Scientist: The target is a GUN4-like domain-containing protein: MIEDIKYSAFDEQAVKDILRKCWSLESSSSWTEENPASGQCNVTALVVQDNFGGEILKTLVNETWHFYNFIRGKRYDLTVDQFKVPPNYDDFPANREEAFTGINRTQYAYLSSRFDREYSQR

The starting binder is a nanobody: EVQLVESGGGLVQPGGSLTLSCAASGFTFSDYDMAWYRQAPGKKRELVAAILSTGETKYMDSVKGRFTISRDNAKNSVYLQMNSLRAEDTAVYYCARLQYVPYQRPSWGQGTLVTVSS

Predicted complex (target, then binder):
Amino acid sequence: MIEDIKYSAFDEQAVKDILRKCWSLESSSSWTEENPASGQCNVTALVVQDNFGGEILKTLVNETWHFYNFIRGKRYDLTVDQFKVPPNYDDFPANREEAFTGINRTQYAYLSSRFDREYSQR
Amino acid sequence: EVQLVESGGGLVQPGGSLTLSCAASGFTFSDYDMAWYRQAPGKKRELVAAILSTGETKYMDSVKGRFTISRDNAKNSVYLQMNSLRAEDTAVYYCARLQYVPYQRPSWGQGTLVTVSS
């Protein structure tokens, strides 16, 4: 069912709320209760693309690529709260292979399954 | 082991030009995005220009139109052509391999000094 998208509607706040419930040490070793989005940008961009389609974009934060989503003409950085100051967005094109380069496949599987369960039950 | 070796720095008058070079080894160069950073005395290290493995580029505003980043994948090298140099361009310039996760240490070279002075 990931032909193109799993859900046609995208409610940014609802998705962020569910993601905050799902993020854990299982999806990023940087997770803390105080900064649950920390280190989650790769896995989050992938899971959001799985469910809502669109493209993955990237921007430089210091020396590290930061990944986020572009869905039906609009940018969504669902892990922006990990930063004290929002990044300047370069909007470079990225892809799933790049986003996977920096993560463990177990981290992705965890977030994917947890998001599916939580989002379907909302 | 990732190694990045910068060269080409020196003393130049305002309005002059320099070409910086970065020789890379220890990784598959063509797969990585690369950048030049600089650090002036007493200031934070700042991005000057980046070049993606796809060839796309990014420049800080103050160097647009004056600096050009390029890469030669056959020579595992990144270049920074600096034209119309100004006193505020004086800094140590560093070549860097960009990374995908924040917990990796960035790979830097040792730096090359550019001094723009009358």

How does it sit, numbering each chain sequentially?

Colleague: Its CDR2 loop lies against target Phe92, CDR3 runs along Glu63 to Trp65 and reaches Thr101 and Gly102, and the framework meets Leu60 and Glu63. Salt bridges join binder Asp33 to target Lys58, and the binder's own Lys58 to target Asp90. All structures and binding outcomes here are computed, with nothing measured experimentally.

Scientist: What does L52R+K58D do?

Colleague: Binder Leu52 rests against target Lys58, Trp65 and Phe92, while binder Lys58 meets Asp90 and Phe92. The mutant is strongly disfavored by the calculation, and no reliable pose emerges. Either substitution could bring like charges together: arginine near target Lys58, aspartate near Asp90.

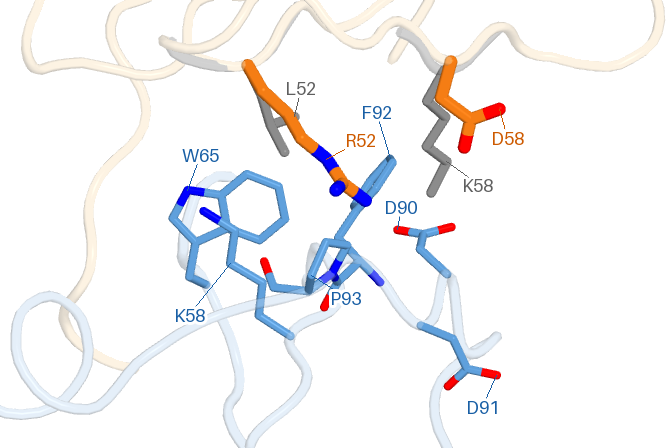
L52R+K58D laid onto the earlier pose near target Lys58, Trp65, Asp90 and Phe92, with old side chains gray, new ones orange and target residues blue. The close-ups each come from a single predicted structure, whose polar contacts are dashed; the text follows the consensus of the predictions, so the two can differ.

Scientist: And L98S+Y100N?

Colleague: Binder Leu98 touches target Leu60, Glu63 and Trp65; Tyr100 touches target Trp65, Phe67, Glu98 and Thr101. The mutant is predicted to bind far worse and cannot be placed confidently. Two smaller, polar side chains probably sacrifice hydrophobic packing.

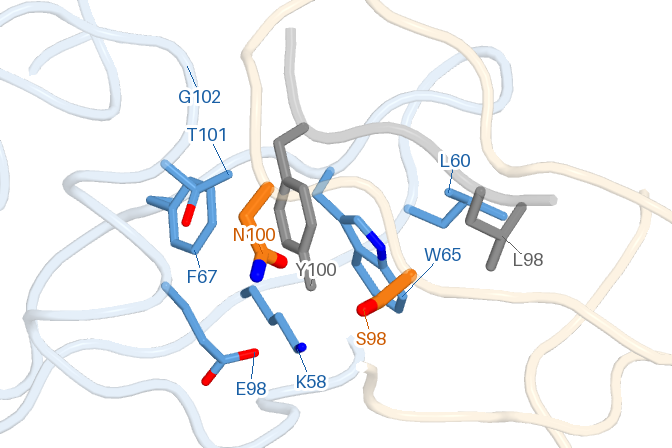
L98S+Y100N near target Leu60, Trp65 and Phe67.

Scientist: What about Y100L+Q104A?

Colleague: This replaces the same tyrosine, plus a glutamine with no steady partner. The calculation favors it, making it the incumbent, the design that further mutants build on. Leu100 keeps only target Thr101, but binder Val101 gains Thr101 and binder Pro102 gains Cys41 and Asn42. Binder Leu98 leaves target Glu63, and Gln99 loses hydrogen bonds to target Glu63 and Thr64. The loop may settle better overall, though neither substitution can be credited alone.

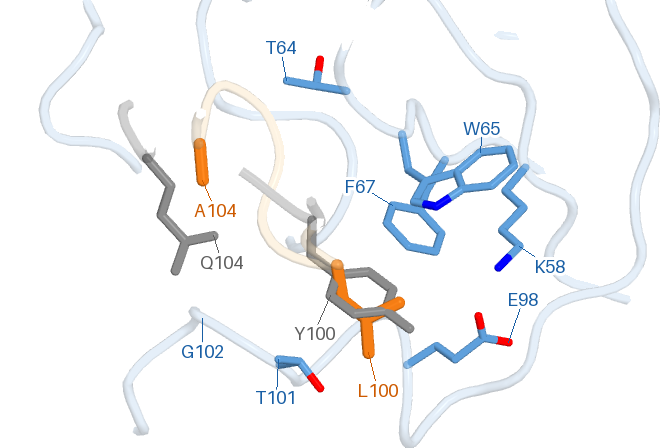
Y100L+Q104A near target Thr64, Trp65 and Thr101.

Scientist: How does K58E+Y103Q fare?

Colleague: Binder Lys58 now also hydrogen-bonds to the target's Leu60 backbone; Tyr103 touches target Gly39 and hydrogen-bonds to Gln82. Predicted binding is far worse, with no dependable pose. Repulsion from target Asp90 and loss of the aromatic ring could both contribute.

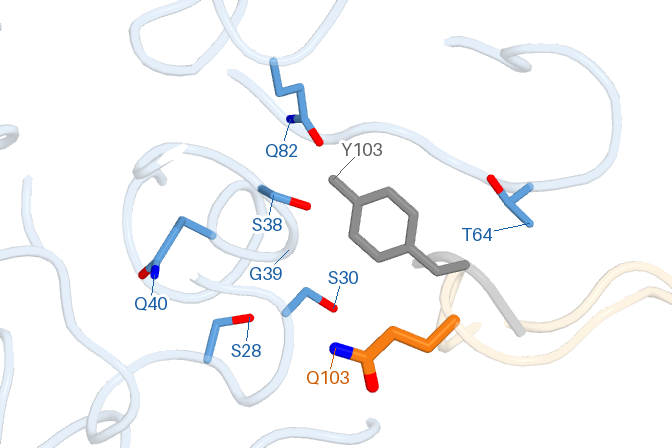
Y103Q laid onto the earlier pose near target Gly39 and Gln82.

Scientist: And K58V alone?

Colleague: That removes the same lysine from target Leu60, Asp90 and Phe92. It is strongly disfavored by the calculation, leaving the pose uncertain. Since valine adds no negative charge, the lysine's own reach and polar bonds seem to matter.

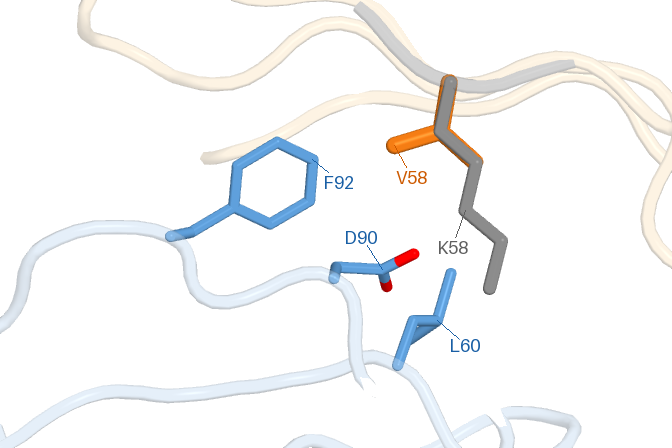
K58V laid onto the earlier pose near target Leu60, Asp90 and Phe92.

Scientist: What happens with D33N+P106N?

Colleague: Binder Asp33 pairs with target Lys58 and hydrogen-bonds to Trp65; Pro106 lies against target Glu63. The mutant is predicted to bind much worse and has no convincing placement. Losing the salt bridge or loosening CDR3 could be responsible.

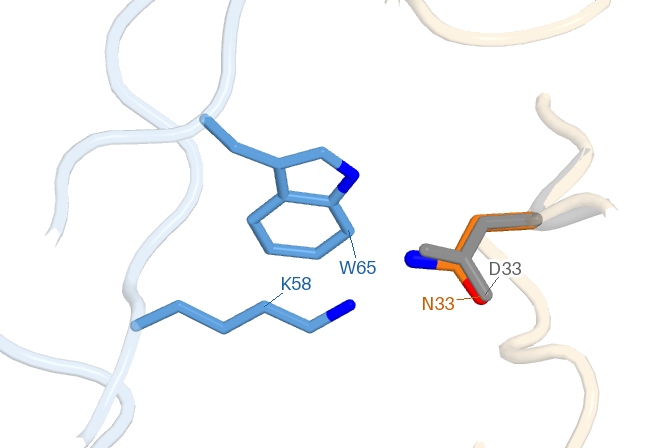
D33N laid onto the earlier pose near target Lys58 and Trp65.

Scientist: And L52Y+P102W?

Colleague: Binder Leu52 contacts target Trp65 and Phe92, and Pro102 sits against target Cys41, Asn42 and Phe67. The calculation heavily disfavors the pair and yields no trustworthy pose. Either aromatic ring may be too bulky.

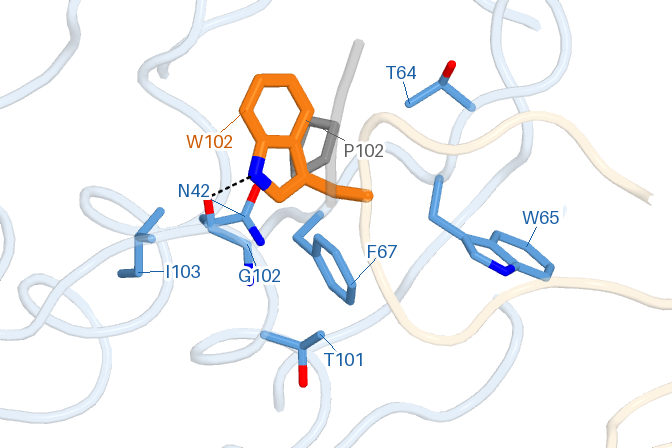
P102W near target Asn42, Trp65 and Phe67.

Scientist: What about V101L?

Colleague: The valine touches target Thr101 and Gly102. With leucine, predicted binding is far worse and the pose is unresolved. Space beside the target's backbone appears limited.

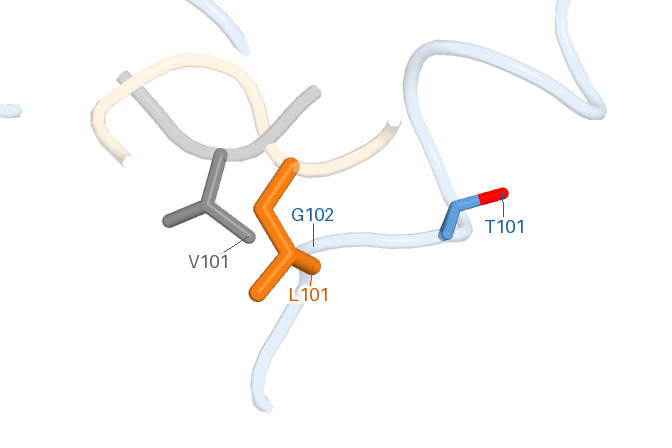
V101L beside target Thr101 and Gly102.

Scientist: How does E56L fare?

Colleague: The glutamate lies against target Phe92. This mutant is predicted to bind better and becomes the incumbent. Leu56 covers both target Phe92 and Pro93, a nonpolar patch that probably suits a hydrocarbon more than a charge.

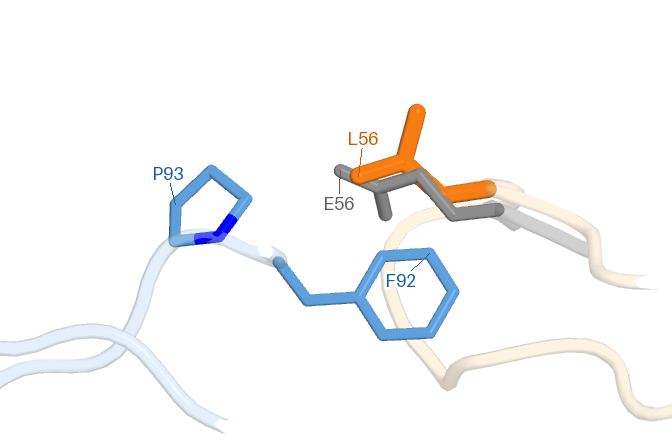
E56L beside target Phe92 and Pro93.

Scientist: And V101I+P106A?

Colleague: The valine meets target Thr101 and Gly102, the proline target Glu63. The pair is strongly disfavored by the calculation. Ile101 keeps its partners, but Ala106 only grazes Glu63. Binder Leu100 gains target Trp65 and Glu98, while binder Pro102 loses Cys41 and Phe67, and binder Arg45 loses a salt bridge to Glu63. Extra bulk, a missing proline or both may shift the loop.

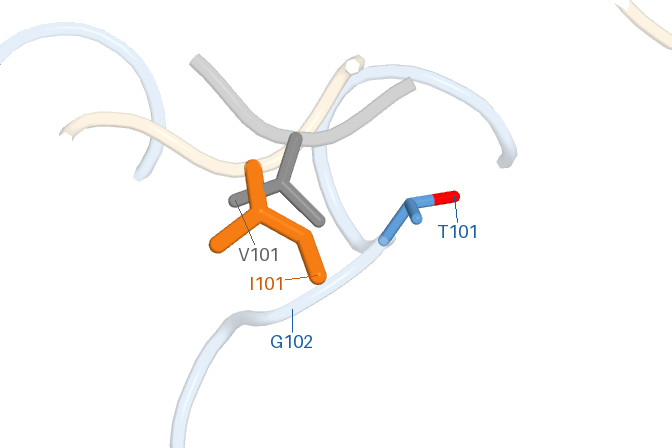
V101I beside target Thr101 and Gly102.

Scientist: What does P102F do?

Colleague: The proline contacts target Cys41, Asn42 and Phe67. The mutant is predicted to bind far worse. Phe102 trades target Phe67 for Gly39, and neighboring Tyr103 meets target Ser30 while losing hydrogen bonds to Cys41 and Gln82. The large ring apparently displaces its neighbor.

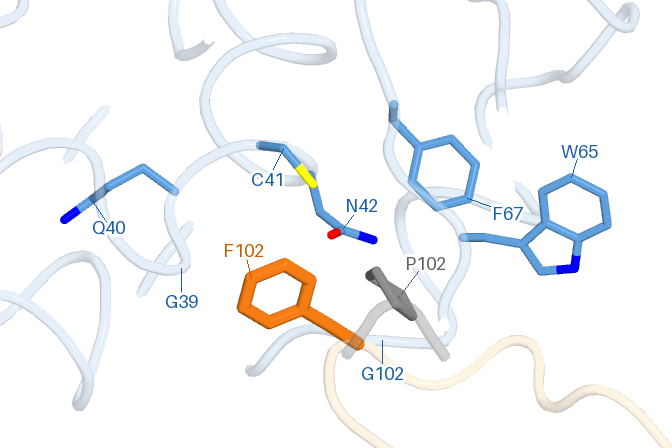
P102F near target Gly39, Cys41, Asn42 and Phe67.

Scientist: And Q99L+Y103S?

Colleague: Binder Gln99 only brushes target Trp65. Tyr103 rests against target Gly39, Cys41 and Gln82, hydrogen-bonding to Gln82 and the Cys41 backbone. The calculation strongly disfavors this mutant. Leu99 remains peripheral, Ser103 merely skims target Thr64, and binder Arg45 loses its salt bridge. Removing the tyrosine seems the likelier cause.

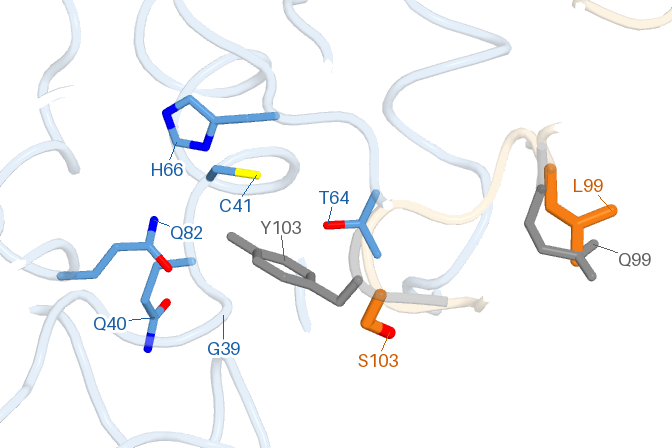
Q99L+Y103S near target Cys41, Thr64 and Gln82.

Scientist: What about Q99S+V101A?

Colleague: The glutamine grazes target Trp65, and the valine touches Thr101 and Gly102. The mutant is favored by the calculation and becomes the incumbent. Ser99 still grazes Trp65, while Ala101 keeps only Thr101. No new contact explains the gain, though relief of crowding would fit the results with leucine and isoleucine at binder position 101. Serine may also contribute.

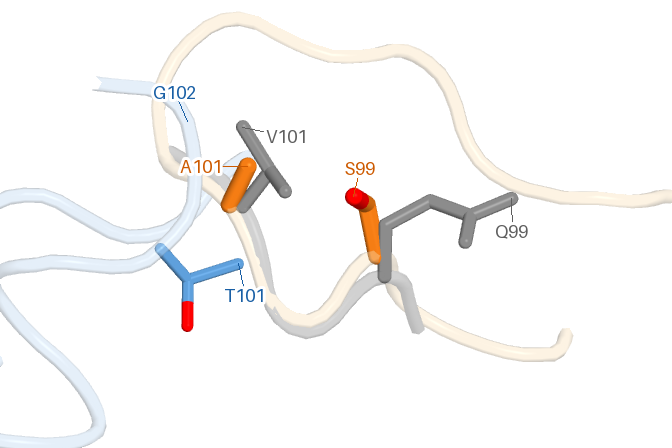
Q99S+V101A with target Thr101 and Gly102.

Scientist: How does L98F fare?

Colleague: The leucine lies against target Leu60 and Trp65. Predicted binding is much worse, without a reliable pose. Phenylalanine is also hydrophobic, so size or shape is the likely problem.

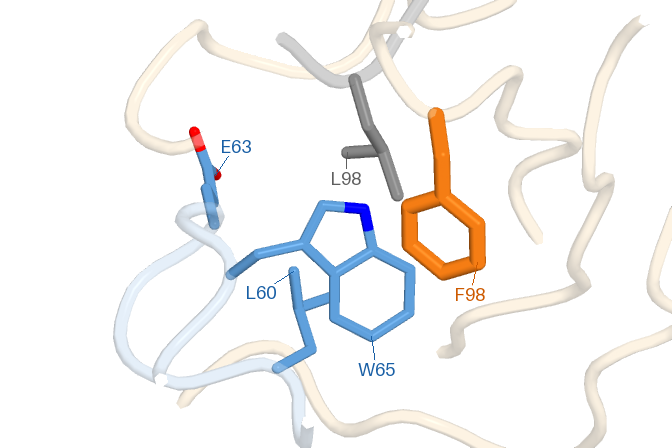
L98F near target Leu60, Glu63 and Trp65.

Scientist: And P106A by itself?

Colleague: The proline rests on target Glu63. The mutant is predicted to bind worse. Alanine hardly reaches Glu63, and binder Lys58 loses its hydrogen bond to target Leu60. Proline probably supplies both contact and loop stiffness.

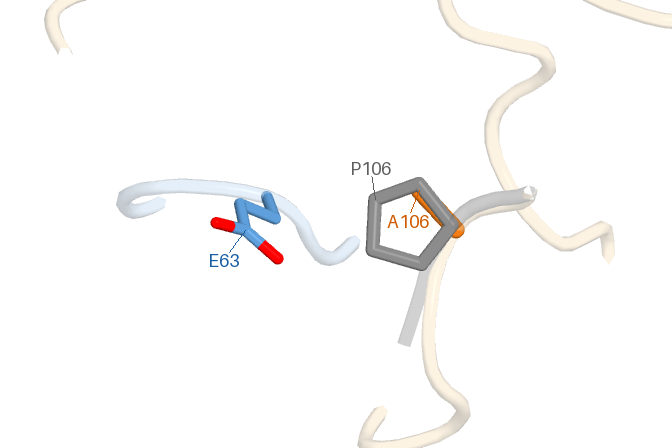
P106A beside target Glu63.

Scientist: What happens with A50S+Y103F?

Colleague: Binder Ala50 lightly touches target Leu60, while Tyr103 holds its site at target Gly39, Cys41 and Gln82. The pair is heavily disfavored by the calculation. Ser50 skims target Leu60 and Phe92; Phe103 keeps Gly39 and Cys41 but neither hydrogen bond. Binder Leu52 gains target Lys58, and binder Lys58 loses its bond to Leu60. This suggests the tyrosine hydroxyl matters, although serine may share the blame.

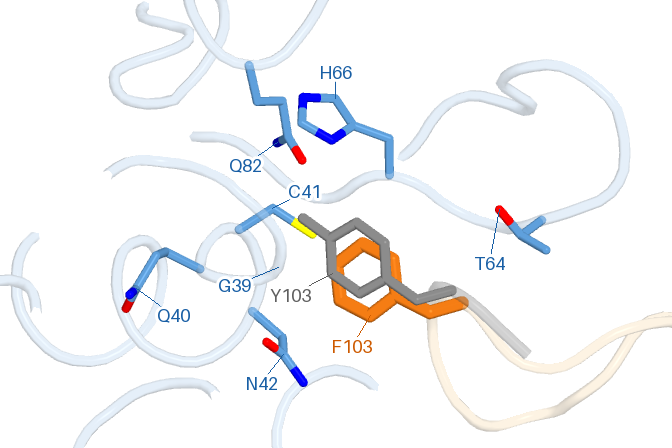
Y103F near target Gly39, Cys41 and Gln82.

Scientist: And L98I?

Colleague: Again the leucine starts against target Leu60 and Trp65. Predicted binding is about the same, so the incumbent stays. Isoleucine keeps only Trp65, suggesting that a similarly sized aliphatic side chain suffices.

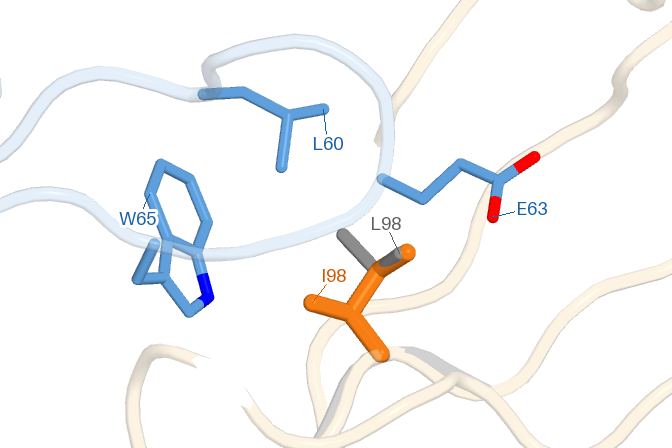
L98I near target Leu60, Glu63 and Trp65.

Scientist: What about L56M+Y103K?

Colleague: The leucine covers target Phe92 and Pro93, the tyrosine Gly39, Cys41 and Gln82. The mutant is predicted to bind worse. Met56 keeps both partners, but Lys103 contacts target Ser30 instead. Binder Leu100 gains target Trp65 and Glu98, and binder Pro102 loses Phe67. Vacating the tyrosine's site is a plausible cause, though it is not isolated.

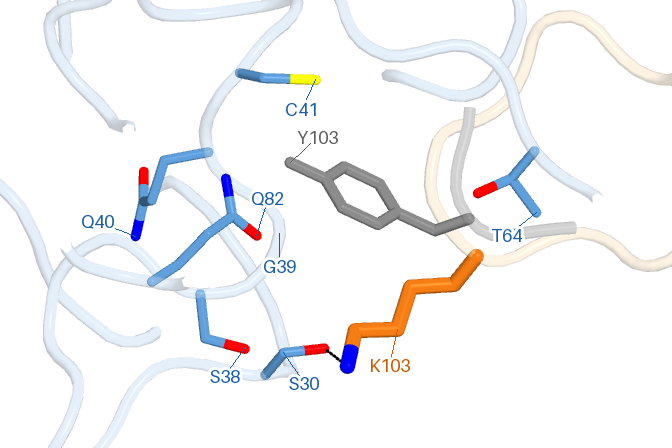
Y103K near target Ser30, Gly39, Cys41 and Gln82.

Scientist: Which design is best overall?

Colleague: The incumbent carrying E56L+Q99S+Y100L+V101A+Q104A, which has a confidently modelled interface and is predicted to bind far better than the start: EVQLVESGGGLVQPGGSLTLSCAASGFTFSDYDMAWYRQAPGKKRELVAAILSTGLTKYMDSVKGRFTISRDNAKNSVYLQMNSLRAEDTAVYYCARLSLAPYARPSWGQGTLVTVSS

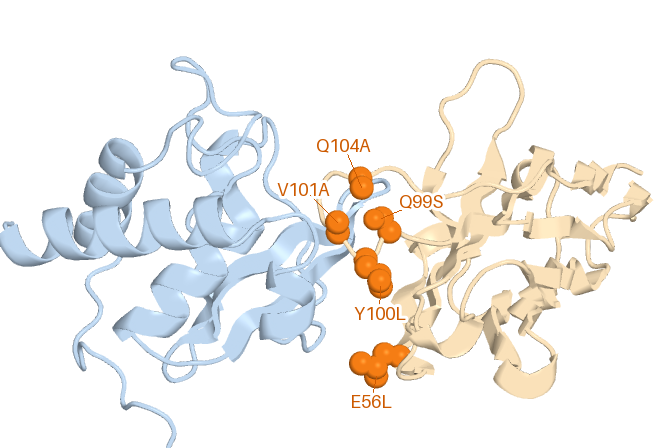
The whole final complex, with the target pale blue, the binder pale orange and side chains that differ from the start as orange spheres.

Scientist: So what does this target want from a binder?

Colleague: The predictions favor complementary charges: binder Asp33 against target Lys58, binder Lys58 against target Asp90, and binder Arg45 and Arg105 against target Glu63, which binder Tyr37, Pro106 and Trp108 also touch. They favor aliphatic side chains at binder positions 52, 56 and 98, covering target Leu60, Trp65, Phe92 and Pro93. In CDR3, they favor a small residue at 101, prolines at 102 and 106, and a tyrosine at 103 that hydrogen-bonds to target Cys41 and Gln82.

They disfavor removing the binder's Lys58 or Pro106, or adding bulk at 98, 101 or 102. Replacing binder Asp33, Leu52 or Tyr103 also looks costly, though that evidence comes only from paired substitutions.